Designing a nanobody against a Stenotrophomonas RelE/ParE toxin

How does a binder hold a surface that mixes exposed backbone, greasy side chains and charges of both signs? That was the problem posed by this site, a strand and neighboring helices on a type II toxin-antitoxin system RelE/ParE family toxin from Stenotrophomonas. Nothing here was measured; every structure and outcome was a computed prediction.

The target: MKNTDDSSKRKTKTKTAGNKKTQERTKPSPRTVVIDKKVHKDLEKLPEWARDVFLGDLELISIGERPFSDEEPLFSAGDGVMELKVQGRPAYRCMYHLNSPGKVMVLHATAKTTQGQDKKLVATTKARLKSLK

The starting nanobody: QVQLQESGGGLVQAGSSLRLACAATGSTSNIRTMGWYRQAPGKQRGMVAIIMSGGRIPYADSVKGRFTISRDNAKNTVYLQMNSLKPEDTATYYCHAPEEYEDPDELLLLNYWGQGTQVTVSS

The two are predicted to dock like this:
């Protein structure tokens, strides 16, 4: 089992504020993606290709880049909750939360069905967000 | 533990090429993605190019068409071919690899960074 170190020893806050006239890409420090046991089980239920897409998206998000999959806020599940969307038959969803400092908290992943699954998707995501406090 | 070691930096004139290499050693079986970032003096670290296990290869807009990332999985090494270098490419270039780490309660994607290699492009 491997131990982790802080991935960004070179995090710097130095912006040349008075002389900044160029279009500079400002990225936050990398975050740790956290997938607890329940979410890990959610991901294992997905086909391997869908799981790999979401993990790749989360890696990009963790370093301040945009995911490849479409995403939008999921306000019904709570503030700061985002929904990654993979289209298909069935479609797939992965919900995550950025308001924990230094972390990308993955909350839920599931195949999407029509109406019933959407309500269960939101309820599960909301409950897991509450458990983070 | 994963250790990342960059090489290939140097001082070159504008228009020149350089090839950076980053070798990953240690417990490398859980590395799906490797990439290059750079940080110029007074700026924050920014993405240059990432090569992902699914074949997706995002590039920063400023380097598209000039830089090419590639990977030798047998050597756990990622390369950055930098052509048509410009003074604004001057930076410390860092190798990056997220690693999947699992314990009984959770899976973490952990971020490992190399020590950096300096690239300086004079006009």
């Amino acid at each position: 089992m491997k131990n982790t170190d802080d991935s960004s020893k070179r995090k710097t806050k130095t912006k040349t504020a008075g002389n900044k006239k160029t279009q500079e890409r400002t990225k936050p420090s990398p975050r740790t993606v956290v997938i607890d046991k329940k979410v890990h089980k959610d991901l294992e239920k997905l086909p391997e290709w869908a799981r790999d897409v979401f993990l790749g998206d989360l890696e990009l998000i963790s370093i301040g880049e945009r995911p490849f999959s479409d995403e939008e806020p999921l306000f019904s599940a709570g503030d700061g909750v985002m929904e990654l969307k993979v289209q298909g038959r069935p479609a797939y969803r992965c919900m995550y939360h950025l308001n924990s400092p230094g972390k990308v908290m993955v909350l839920h992943a599931t195949a999407k069905t029509t109406q019933g699954q959407d309500k269960k998707l939101v309820a599960t995501t909301k409950a897991r967000l509450k458990s983070l406090k | 533990q994963v250790q990342l070691q960059e090489s290939g930096g140097g001082l070159v004139q504008a228009g020149s090429s350089l090839r950076l290499a980053c070798a990953a050693t240690g417990s490398t079986s859980n590395i799906r993605t490797m990439g290059w970032y750079r940080q110029a003096p007074g700026k924050q670290r920014g993405m240059v190019a990432i090569i992902m296990s699914g074949g997706r290869i995002p590039y920063a807009d400023s380097v598209k068409g000039r830089f090419t990332i590639s990977r030798d999985n047998a050597k756990n090494t990622v390369y950055l071919q930098m052509n048509s270098l410009k003074p604004e490419d001057t930076a410390t270039y860092y190798c990056h690899a997220p690693e999947e780490y699992e314990d009984p309660d959770e899976l973490l994607l952990l971020n490992y960074w190399g020590q950096g290699t300096q690239v300086t492009v004079s006009s």

Numbering ran sequentially along each chain, without an antibody scheme. Each candidate carried swaps in the template, the best binder so far. Initially, the binder's CDR3 paired with the target's strand, CDR1 and CDR2 met the helical face, and framework residues touched the target's Ile63 and Glu65.

Candidate 1. Should the binder carry R32N/L107G/L110S, its affinity was predicted to fall. No reliable pose emerged. CDR1 gave up the charge that paired with the target's Asp52, while CDR3 lost the leucine resting on the target's Ile35 and His40. Either could have mattered; binder Leu110 had only grazed the target.

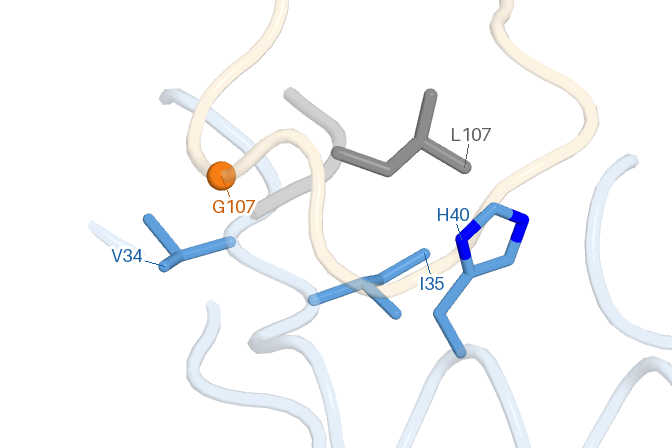
L107G overlaid on the template's pose near target Val34, Ile35 and His40, with the old side chain gray, the new orange and the target blue. Only one of the repeated predictions is pictured each time, with dashes for its possible hydrogen bonds; a bond that most other predictions lack is treated as absent in the text.

Candidate 2. The way I read the prediction, D105G was a non-event for binding. In CDR3, Asp105 had made a backbone hydrogen bond with the target's Lys37, which glycine merely brushed. The pose shifted, and new packing against the target's Val34 and Ile35 perhaps compensated. The template stayed.

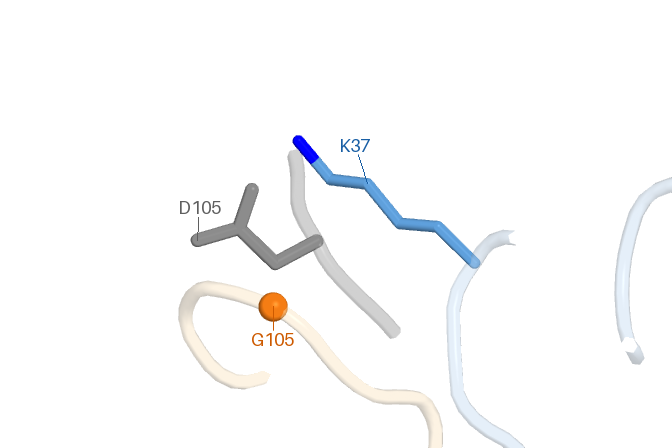
D105G beside target Lys37.

Candidate 3. For the S27R/R56S/Y101D/E102V variant, the modelled interface bound worse, with no trustworthy placement. Of the four binder residues, only Arg56 in CDR2 had made a firm contact, against the target's Phe68. Serine may have been too short, but every swap also altered charge.

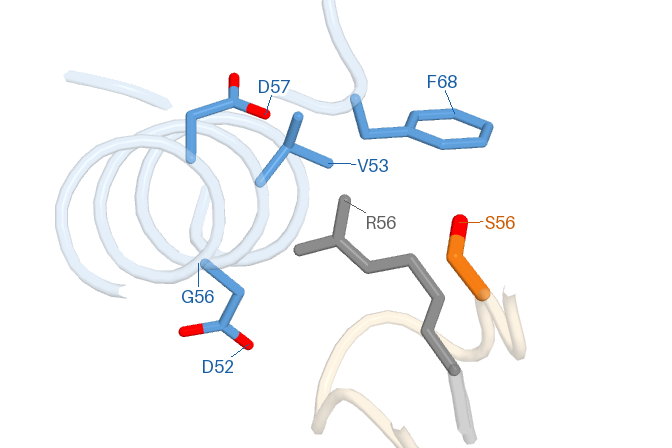
R56S near target Asp52, Val53 and Phe68.

Candidate 4. Against the target, M52S/Y101W/D103Y made for a worse predicted binder, whose position was uncertain. Met52 in CDR2 had covered the target's Gly56, where the missing side chain leaves room for a partner. Serine would fill that space poorly, though the two new CDR3 aromatics could also have interfered.

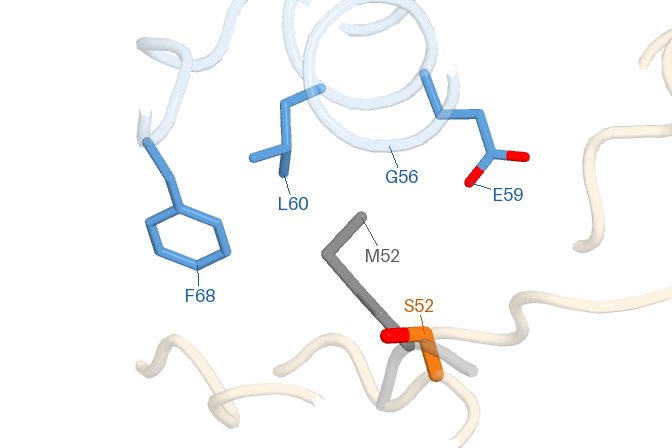
M52S overlaid on the template's pose near target Gly56, Glu59 and Leu60.

Candidate 5. For S27E/S29Q/T33K/L109E, the computed binding outlook was negative, and no dependable complex formed. The three CDR1 positions had made little contact, whereas Leu109 in CDR3 had both paired with and leaned on the target's Val33. Placing a carboxylate against that greasy residue was one plausible cost.

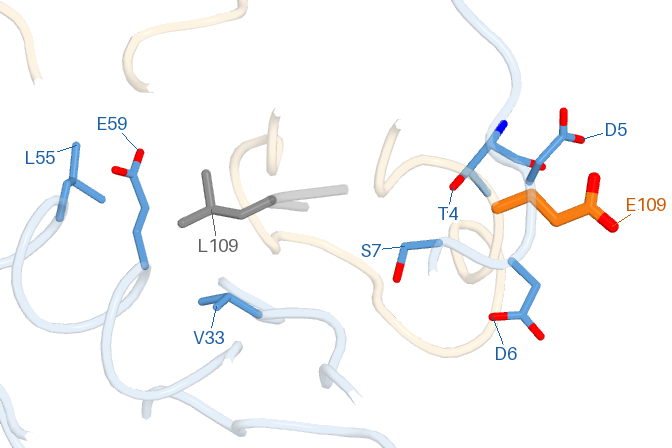
L109E overlaid on the template's pose near target Val33, Leu55 and Glu59.

Candidate 6. With R32H/N111H, affinity was expected to drop, and the pose became unreliable. Binder Arg32 had formed a salt bridge with the target's Asp52, and binder Asn111 had hydrogen-bonded to the backbone of the target's Arg31. Histidine, mostly neutral and differently shaped, might have replaced neither.

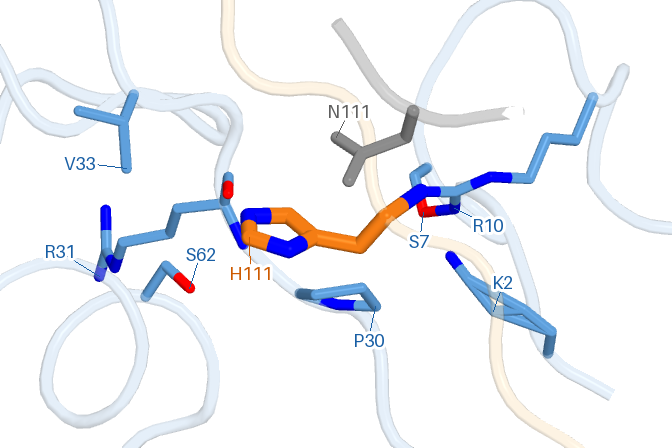
N111H near target Pro30, Arg31 and Ser62.

Candidate 7. As I saw it, L108M/L110P was a predicted loss for binding, with no convincing pose. Binder Leu108 had lain across the target's Thr32 and Val34. Methionine kept that greasy character, so I suspected proline, which restricts the backbone and could distort the pairing segment, although neither was tested alone.

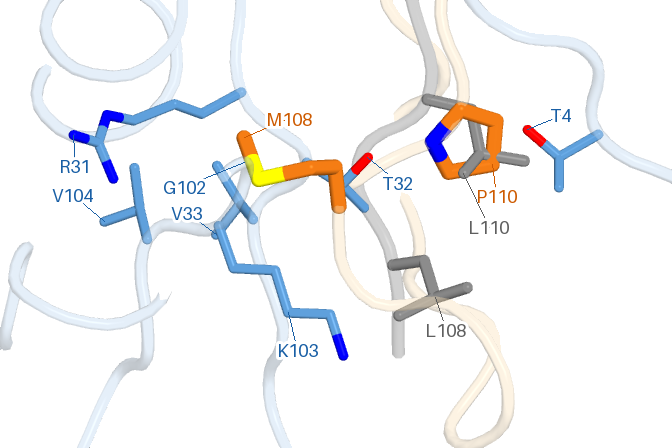
L108M/L110P overlaid on the template's pose near target Arg31, Thr32 and Val33.

Candidate 8. The R56K/E99N/D105E/L107Y variant was computed to bind worse, and could not be placed with confidence. The swaps at binder positions 56 and 105 preserved charge, and Glu99 had lacked a steady contact. Tyrosine may have crowded the space that binder Leu107 occupied beside the target's Ile35 and His40.

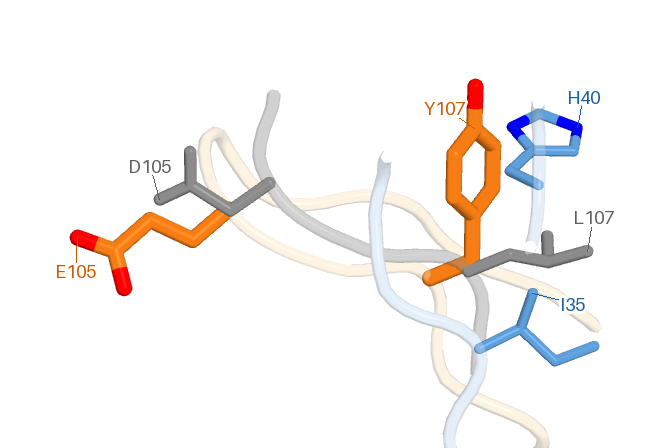
L107Y/D105E overlaid on the template's pose near target Ile35 and His40.

Candidate 9. Against this toxin, R56H/Y101D/L107Y/L109R made for a poorer binder in prediction, again without a secure pose. Both CDR3 leucines that had paired with the target's Val33 and Ile35 gave way to larger, more polar residues. That may have disturbed the pairing, but the other swaps clouded the inference.

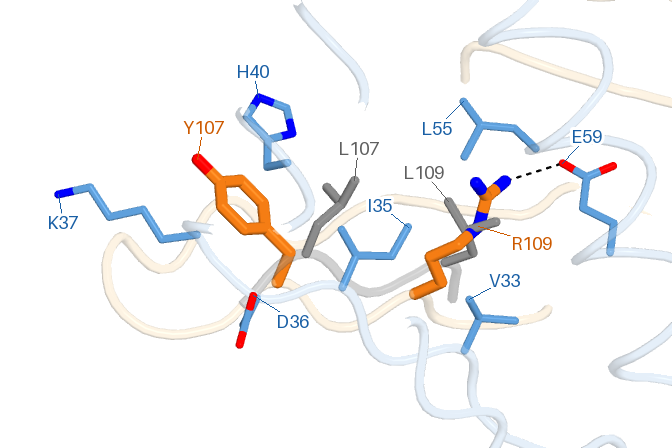
L107Y/L109R near target Val33, Ile35 and His40.

Candidate 10. For P98L/L107I/L110K, the predicted outlook was strongly positive, and this became the template. The pose shifted, yet these CDR3 contacts changed little. Leu98 still met the target's Glu59, and Lys110 skimmed its Thr32. Ile107 kept the backbone bond to the target's Ile35 and the packing on His40, though no longer on Ile35. Isoleucine's preference for strands might have helped, but the contacts did not explain so large a gain.

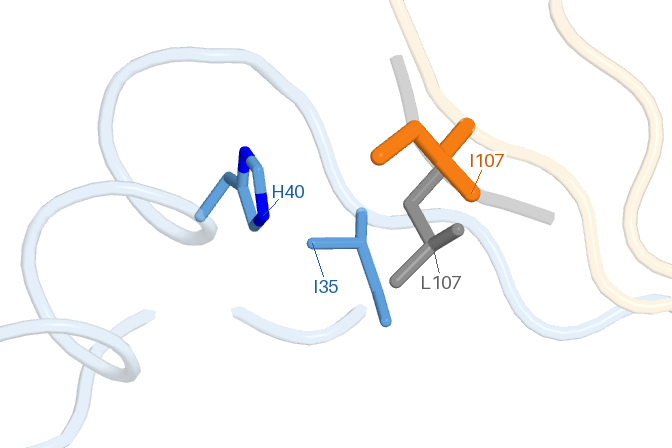
L107I beside target Ile35 and His40.

Candidate 11. Should the binder carry R32V/D105G, its affinity was predicted to rise, and both swaps were kept. Binder Arg32 had by now lost its salt bridge and only grazed the target's Leu55. Valine settled against that leucine, joined by binder Thr33 and Met52, while Gly105 restored the backbone bond to the target's Lys37. Better hydrophobic cover seemed a likely reason, though glycine's earlier neutrality, on another template, could not settle the credit.

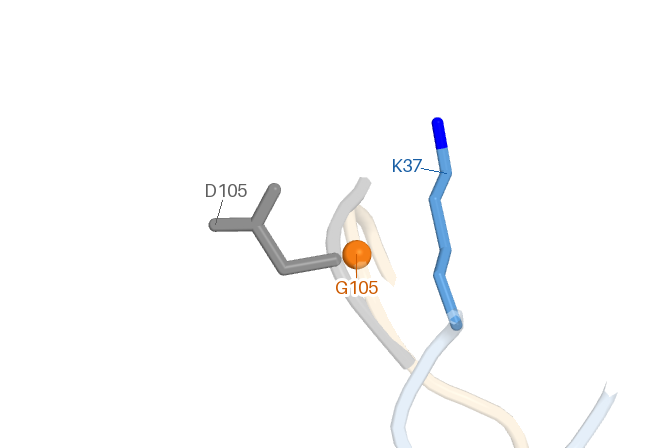
D105G next to target Lys37.

Candidate 12. To my eye, E106D was a large predicted loss for binding. Glu106 in CDR3 had reached across the target's Val34 and Asp36; aspartate, one methylene shorter, kept only Asp36. Farther away, the binder lost packing on the target's Leu55 and Leu60. With charge unchanged, side-chain reach apparently helped seat the wider interface.

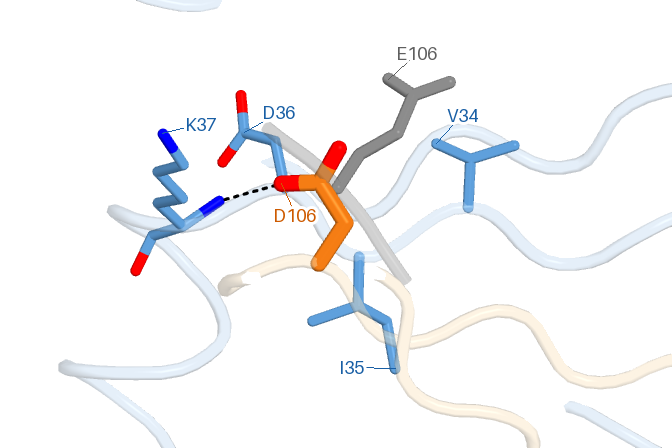
E106D near target Val34, Asp36 and Lys37.

Candidate 13. For the R56L variant, the modelled interface bound better, making it the template. In CDR2, Arg56 now lay against the target's Asp52 and Val53. Leucine kept both contacts and added a backbone hydrogen bond to Asp52 as the pose shifted, though some packing elsewhere lapsed. The position evidently needed no positive charge, even beside an acid.

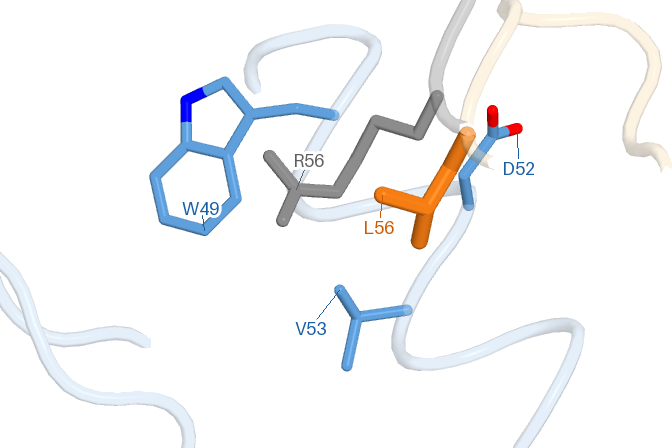
R56L near target Trp49, Asp52 and Val53.

Candidate 14. Against the target, T33S/P58L/E99I/E102D made for a better predicted binder, and all four were carried forward. Binder Ser33 kept the hydrogen bond to the target's Glu59 but left its Leu55, which binder Met52 regained. Binder Leu58 and Asp102 preserved contacts with the target's Phe68 and Lys37, respectively; Ile99 made no steady contact. The shifted pose traded backbone bonds to the target's Asp52 for framework contacts with its Glu65. No single swap could claim the gain.

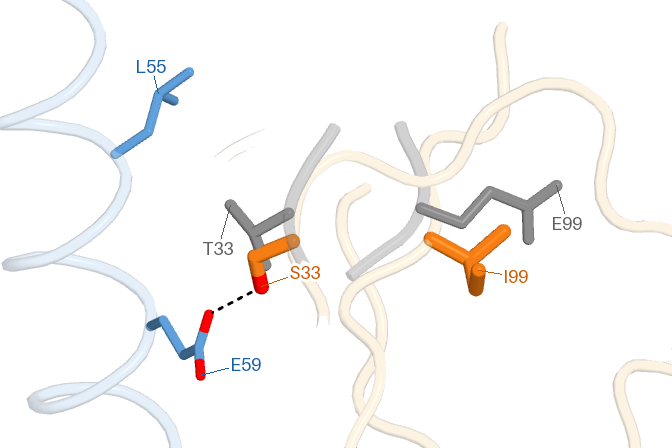
T33S/E99I near target Leu55 and Glu59.

Candidate 15. For E106D/I107A/L109A, the computed outlook was negative. Both CDR3 alanines kept their backbone bonds, but packing on the target's Val33, Ile35 and Lys37 disappeared, suggesting that pairing alone was insufficient. Binder Asp106 also sat close to the target's like-charged Asp36, and that swap had already fared badly alone.

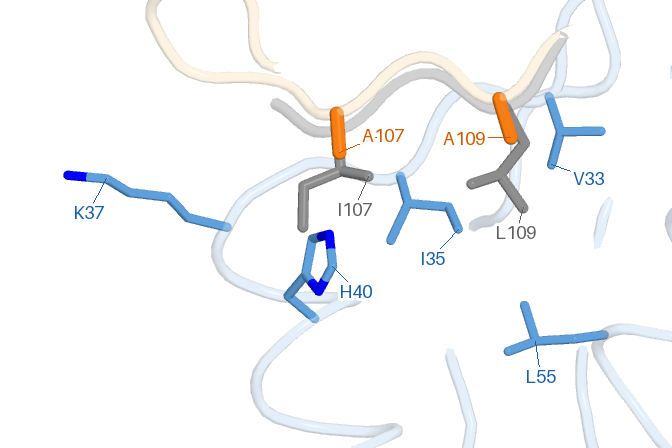
I107A/L109A near target Val33, Ile35 and His40.

Candidate 16. With I50T/L109K, affinity was expected to fall. Locally, things looked fine: Thr50 in CDR2 gained a hydrogen bond to the target's Glu59, and Lys109 in CDR3 kept leucine's contacts while reaching the target's Leu55. However, binder Val32, Tyr37 and Leu98 each lost packing. Burying a charge among greasy residues may have outweighed the additions.

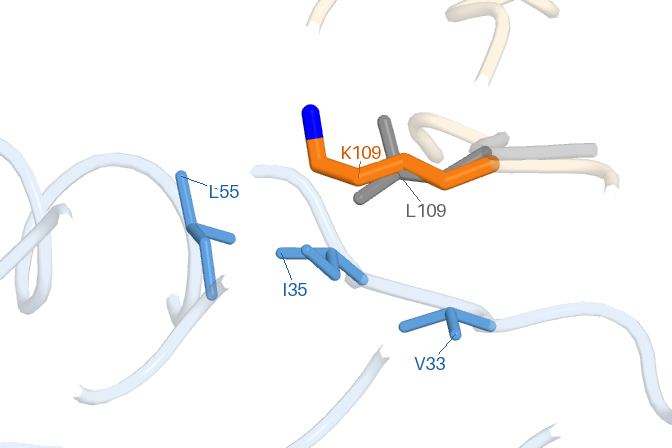
L109K near target Val33, Ile35 and Leu55, with the old binder overlaid on the new pose.

Candidate 17. The way I read it, S29F/G54R/G105D left predicted binding about level, so the template stayed. In CDR2, Arg54 exchanged a backbone bond to the target's Asp52 for a salt bridge with its Glu48, but approached its positive Arg51. Binder Phe29 found no steady partner, and Asp105 retained the backbone bond to the target's Lys37. Packing grew along the strand and shrank on the helix, perhaps cancelling out.

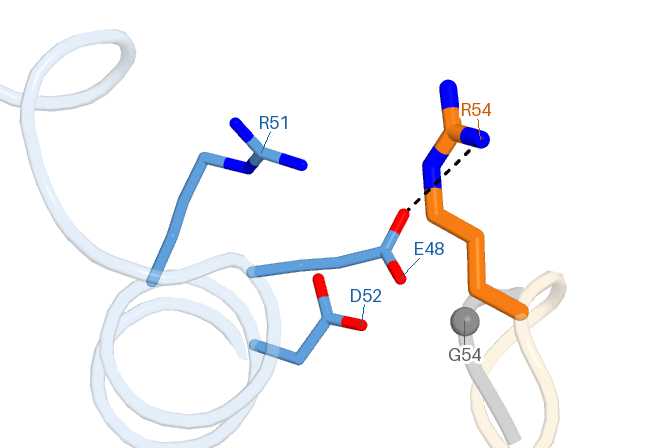
G54R near target Glu48, Arg51 and Asp52.

The best design was candidate 14, which accumulated the swaps of candidates 10, 11, 13 and 14. It was predicted to bind far better than the start, with a confidently modelled interface.

Its sequence: QVQLQESGGGLVQAGSSLRLACAATGSTSNIVSMGWYRQAPGKQRGMVAIIMSGGLILYADSVKGRFTISRDNAKNTVYLQMNSLKPEDTATYYCHALIEYDDPGEILLKNYWGQGTQVTVSS

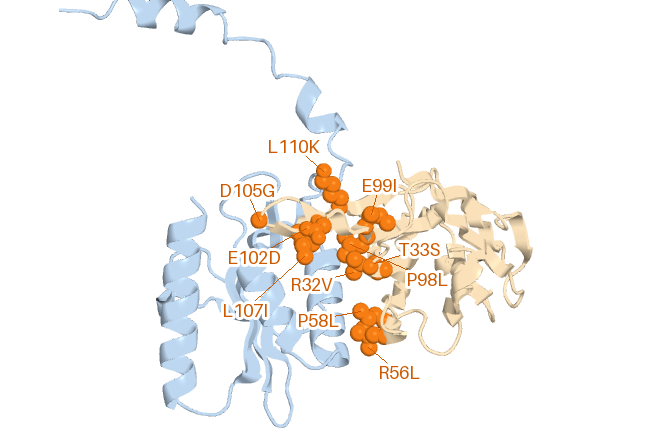
The final complex, with the target pale blue, the binder pale orange and side chains differing from the start as orange spheres.

What did this target want? The predictions favored a CDR3 whose positions 105, 107 and 109 paired backbones with the target's Lys37, Ile35 and Val33. Glycine sufficed at 105, while aliphatic side chains suited 107 to 109. Flanking them, binder Asp102 paired with the target's Lys37, and binder Asn111 bonded to its Arg31 backbone and Ser62.

Elsewhere, they favored nonpolar cover: binder Val32 and Met52 on the target's Leu55, Leu56 on its Val53, Met47 and Leu58 on its Phe68, and Tyr37 and Trp113 on its Ile63. Binder Ser33, Tyr37 and His96 supplied hydrogen bonds to the target's Glu59.

The clearest thing to avoid was shortening binder Glu106 to aspartate. More tentatively, since these came in combinations, the predictions disfavored glycine, alanine or tyrosine at binder position 107, alanine or a charge at 109, and proline at 110.